# Nanobody substitutions at the interface with a DUF3024 domain-containing protein

Target, a DUF3024 domain-containing protein from Bacteroidota: MLNLAKEFKHIISSLKILKYVNERTLFTCKVIITFYNKSTLSVKEYRFANKERKYSFHWMDKNHKMIIRWDNAEHWKNISTFPHHKHIGKNVFPTTEITLEQVLIEIEKHINRPKN

Starting nanobody (both chains are numbered sequentially): QVQLVESGGGLVQAGGSLRLSCAASGNFGYINILGWYRQTPGSQRELVATIQSFLGIFAGNTNYVDSVKGRFTISGDNAKNTVYLQMSSLKPEDTAVYYCNLRSFPYSSFEAENYWGQGTQVTVSS

All structures and changes in binding described here are computed predictions, not measurements.

## CDR1 and CDR2 against the target's nonpolar residues

The first candidate, Ile31Glu in CDR1, ranks far worse than the starting design, which serves as the reference. Ile31 packs against target Tyr20, whereas the glutamate variant cannot be placed reliably on the target. A carboxylate is costly to remove from water and is probably a poor substitute beside this aromatic ring.

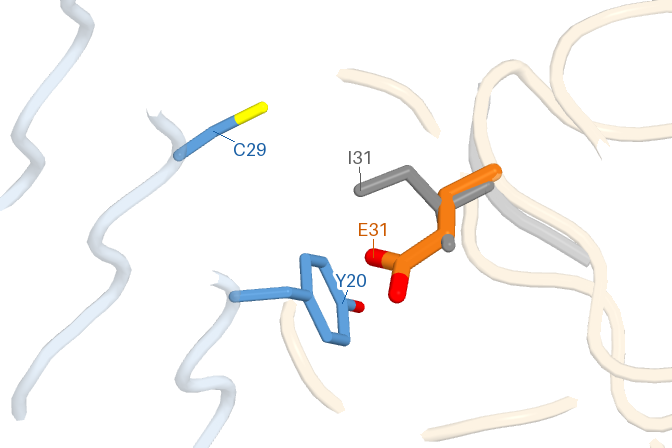
Ile31Glu overlaid on the reference pose near target Tyr20 and Cys29, with the old side chain gray, the new one orange and target residues blue. In every panel, a dashed line is a polar contact in that particular model; the description keeps to bonds found in a majority of the models.

Phe54Ile, in CDR2, is predicted to destabilize the complex severely. The phenylalanine lies against target Leu15, Ile17, Val31, Ile33 and Leu100, and with isoleucine the binding mode becomes uncertain. Both residues are hydrophobic, so the ring's size and flat shape appear to matter.

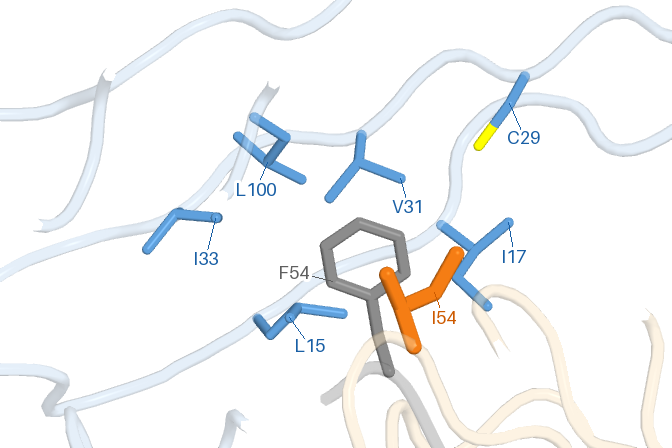
Phe54Ile with target Leu15, Ile17, Cys29, Val31, Ile33 and Leu100.

Ile57Phe, also in CDR2, ranks worse. The ring keeps the isoleucine's contacts with target Lys9 and Leu15 and adds Ile12. Elsewhere, binder Tyr30 gains target Leu4 but leaves Phe27, and binder Asn61 loses its hydrogen bond to the target's Ile17 backbone. These losses may outweigh the added packing.

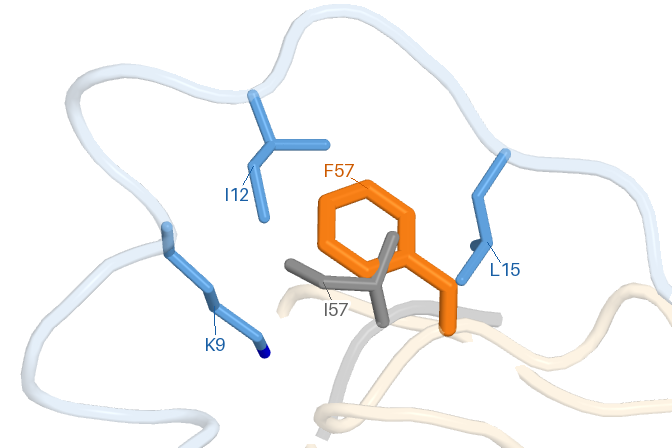
Ile57Phe beside target Lys9, Ile12 and Leu15.

With Tyr30Ser in CDR1, the candidate ranks worse. Tyrosine packs against target Phe27, Cys29 and Leu100 and hydrogen-bonds to Glu45, while serine only grazes Leu4. New contacts form, from binder Leu55, Gly56 and Tyr107 to target Ala5, Lys9 and Leu100 respectively, but apparently do not replace a side chain that reaches both nonpolar and charged partners.

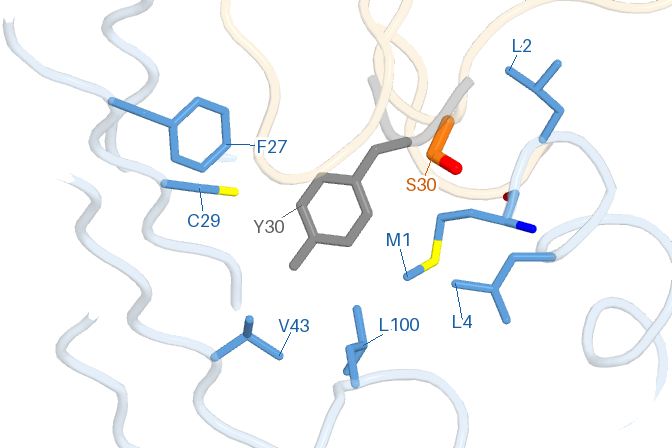
Tyr30Ser with target Met1, Leu2, Leu4, Phe27, Cys29, Val43 and Leu100.

Ser53Ala, in CDR2, is predicted to stabilize the complex and becomes the reference. Either residue makes only marginal contact with target Ile17, so the contacts do not explain the gain. Removing a hydroxyl next to a nonpolar surface may help.

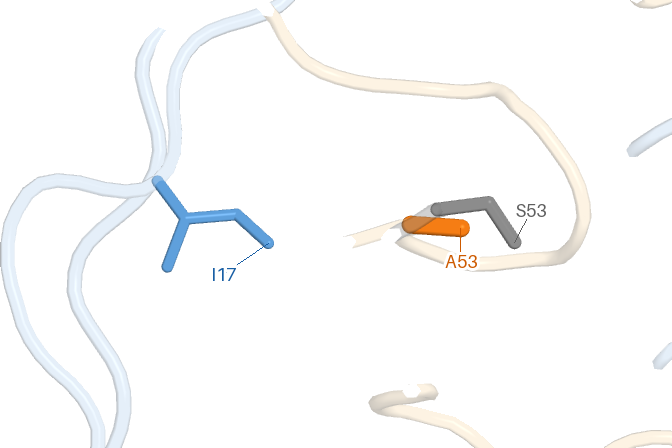
Ser53Ala next to target Ile17.

On this background, Ile31Asp ranks far worse. Ile31 now rests against both Tyr20 and Phe27 of the target, and the aspartate variant yields no dependable model of the complex. Together with the glutamate result, this suggests that the site disfavors an acidic side chain of either length.

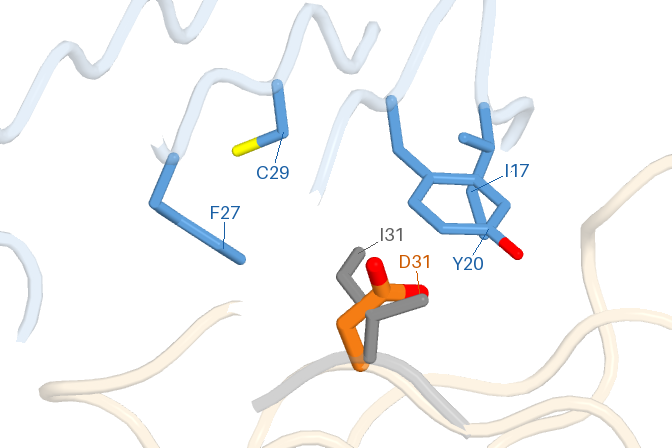
Ile31Asp overlaid on the reference pose, with target Ile17, Tyr20, Phe27 and Cys29.

Ile57Phe, now combined with Ala53, is predicted to destabilize the complex strongly. Isoleucine contacts target Ala5, Ile12 and Leu15, and phenylalanine trades Ala5 for Lys9. Binder Tyr30 loses target Phe27 and Cys29, and binder Gln52 loses Ile17. Binder Tyr30 and Tyr107 gain target Leu100, and binder Phe54 gains Cys29. As before, the ring sits against Lys9 while CDR1 packing is disturbed, which may account for the penalty.

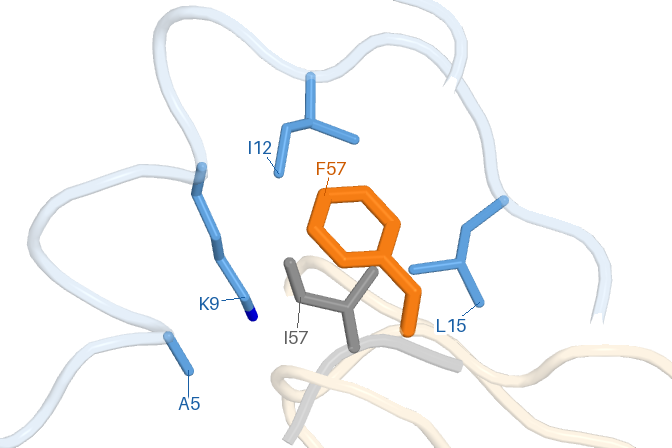
Ile57Phe with target Ala5, Lys9, Ile12 and Leu15.

Phe28Ile, in CDR1, ranks better and is carried forward, making Phe28Ile/Ser53Ala the reference. Phenylalanine only brushes target Leu2, and isoleucine has no persistent partner on the target. Binder Ile31 and Gln52 even lose their respective contacts with target Phe27 and Ile17. The interface offers no direct explanation, although an effect on loop conformation is possible.

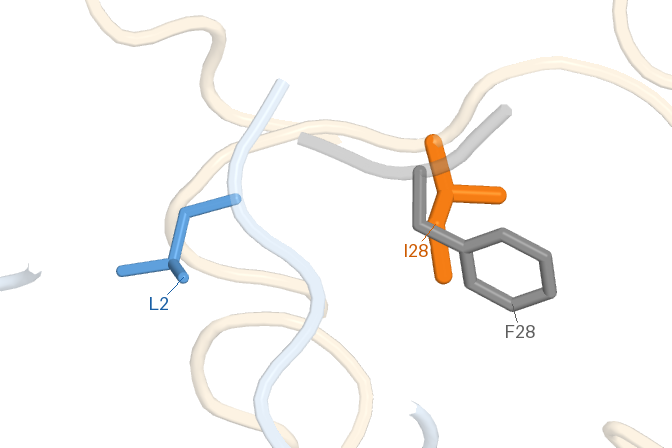
Phe28Ile near target Leu2.

Ala59Ile, in CDR2, ranks far worse. The alanine methyl group fits against target Leu15 and Ile17, and the isoleucine variant has no well-defined placement. A branched side chain probably needs more room than this strand of the target leaves.

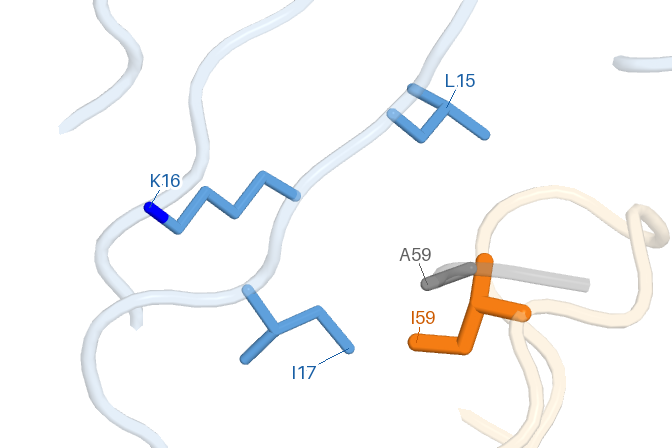
Ala59Ile alongside target Leu15, Lys16 and Ile17.

## The charged patch and the flanking loops

A large destabilization is predicted for Tyr107Asp in CDR3. Tyrosine hydrogen-bonds to target Glu45, packs against Arg47 and also bonds to that arginine through a backbone hydrogen bond. Aspartate retains only a glancing contact with Arg47. Binder Asn78 gains a backbone hydrogen bond to target Lys9, but binder Tyr30, Phe54 and Leu55 lose target Cys29, Leu4 and Leu2 respectively. Aspartate seems too short to replace the tyrosine, and its charge may be repelled by Glu45.

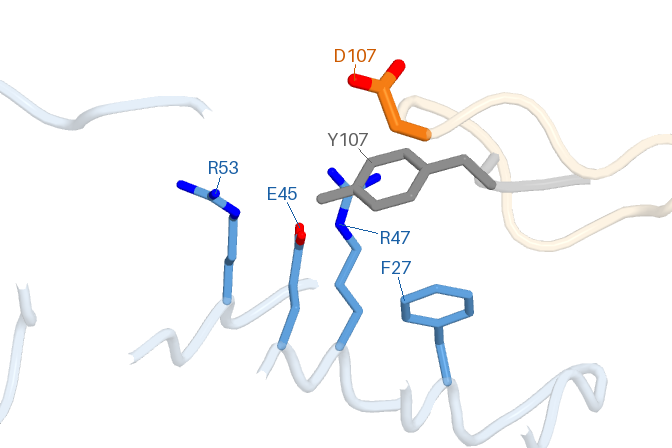
Tyr107Asp with target Phe27, Glu45, Arg47 and Arg53.

Ala53Pro ranks far worse. Alanine makes little contact with target Ile17, yet the proline variant cannot be modelled on the target with confidence. Proline restricts the backbone and lacks an amide hydrogen, so it may distort CDR2 immediately before binder Phe54.

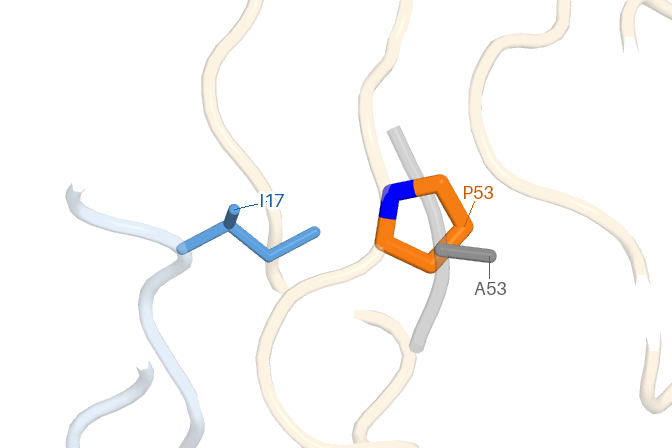
Ala53Pro overlaid on the reference pose beside target Ile17.

Tyr30Phe is predicted to destabilize the complex greatly, although it removes only a hydroxyl. Tyr30 packs against target Phe27 and Cys29 in the reference, whereas the variant's position is unresolved. Those contacts alone do not explain the result. The hydrogen bond to target Glu45 in the starting model hints at a role for the hydroxyl, but that bond is not seen in the current reference.

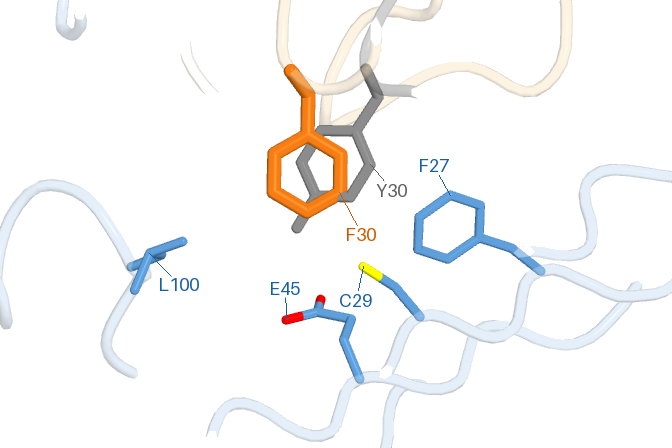
Tyr30Phe with target Phe27, Cys29, Glu45 and Leu100.

Tyr107Ile ranks far worse. The hydrogen bonds to target Glu45 and Arg47 disappear, and packing on Arg47 dwindles to a light touch. Binder Ile31 gains target Cys29, but binder Tyr30 loses Phe27 and Cys29, and binder Phe54 loses Leu4. Since both an acidic and a nonpolar replacement fare poorly, the site probably depends on tyrosine's combination of reach, ring and hydrogen-bond donor.

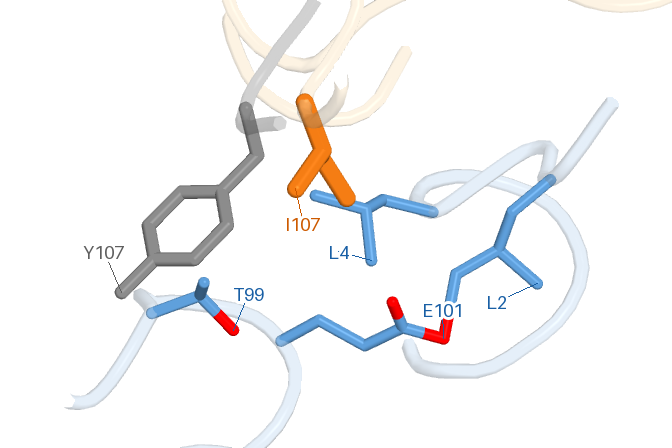
Tyr107Ile with the earlier binder overlaid on the new pose, showing target Leu2, Leu4, Thr99 and Glu101.

## CDR2 along the target's N-terminal helix and strand

Introduced into Phe28Ile/Ser53Ala, Ile57Phe ranks better and becomes the reference. The ring preserves the isoleucine's packing on target Leu4, Ala5, Ile12 and Leu15 and extends it to Ser14. Binder Asn78 gains contact with target Ala5, and binder Phe110 forms a backbone hydrogen bond to Asn22. Unlike in the earlier Phe57 candidates, the ring does not pack on Lys9 and binder Tyr30 keeps its partners. This background differs from the previous attempt only by Phe28Ile, which may favor a seating that accommodates the larger residue.

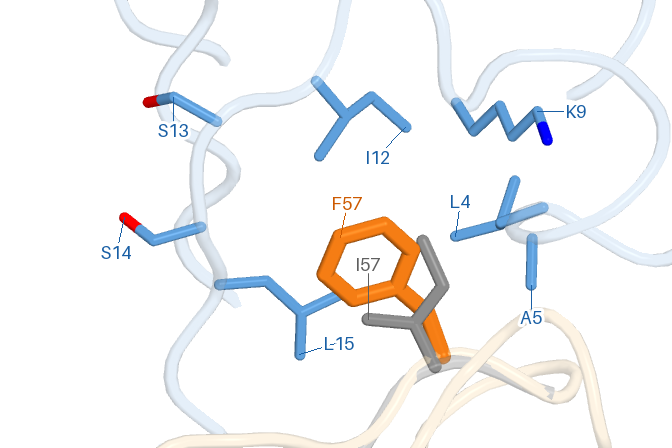
Ile57Phe with target Leu4, Ala5, Lys9, Ile12, Ser13, Ser14 and Leu15.

Gln52Ile, in CDR2, is predicted to destabilize the complex substantially. Both side chains pack against target Ile17, but the nanobody shifts. Binder Tyr30 loses target Phe27 and Cys29, binder Phe54 trades Leu4 for Cys29, and binder Phe57 and Asn78 engage Lys9. Branching close to the backbone may force this displacement, offsetting any benefit of a more hydrophobic partner for Ile17.

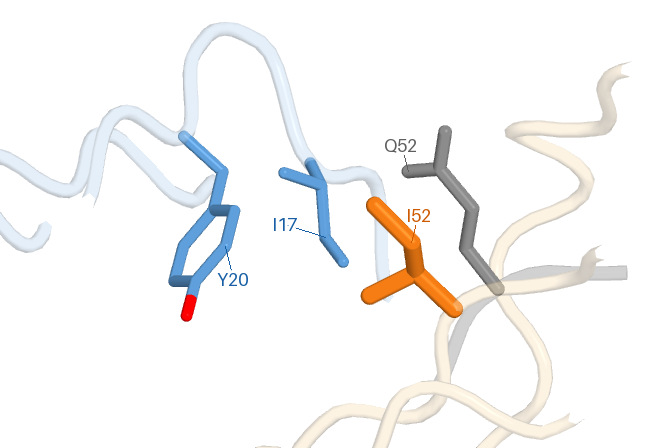
Gln52Ile near target Ile17 and Tyr20.

## The resulting interface

The best design overall is Phe28Ile/Ser53Ala/Ile57Phe, which ranks far better than the starting nanobody and has a confidently predicted interface.

Final nanobody: QVQLVESGGGLVQAGGSLRLSCAASGNIGYINILGWYRQTPGSQRELVATIQAFLGFFAGNTNYVDSVKGRFTISGDNAKNTVYLQMSSLKPEDTAVYYCNLRSFPYSSFEAENYWGQGTQVTVSS

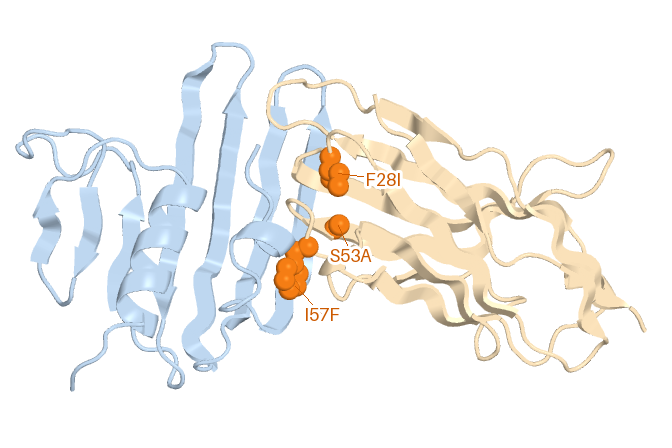
The final complex, with the target pale blue, the binder pale orange and side chains that differ from the start as orange spheres.

The predictions favor closely fitted nonpolar packing from CDR2. Binder position 54 prefers an aromatic ring against target Leu4, Leu15, Ile17, Val31 and Leu100. Position 57 benefits from phenylalanine between the N-terminal helix and the following strand, but among the backgrounds tried, only with Ile28 present. Small alanines are favored at 53 and 59, and glutamine at 52. Binder Leu55, Gly60 and Asn61 add hydrogen bonds to the target backbone at Leu4, Leu15 and Ile17 respectively.

In CDR1, the models favor tyrosine at 30, against target Phe27 and Cys29, and nonpolar isoleucine at 31, against Tyr20 and Phe27. In CDR3, they favor Tyr107, which hydrogen-bonds to target Glu45 and Arg53 and packs on Arg47. Binder Phe105 covers target Tyr20 and Asn22, and binder Phe110 covers the stretch from Glu23 to Phe27, though neither was varied.

The predictions argue against acidic residues at binder positions 31 and 107, proline at 53, isoleucine at 52, 54, 59 or 107, and serine or phenylalanine at 30. Added hydrophobic bulk is favored only where the surrounding contacts survive, particularly those of binder Tyr30.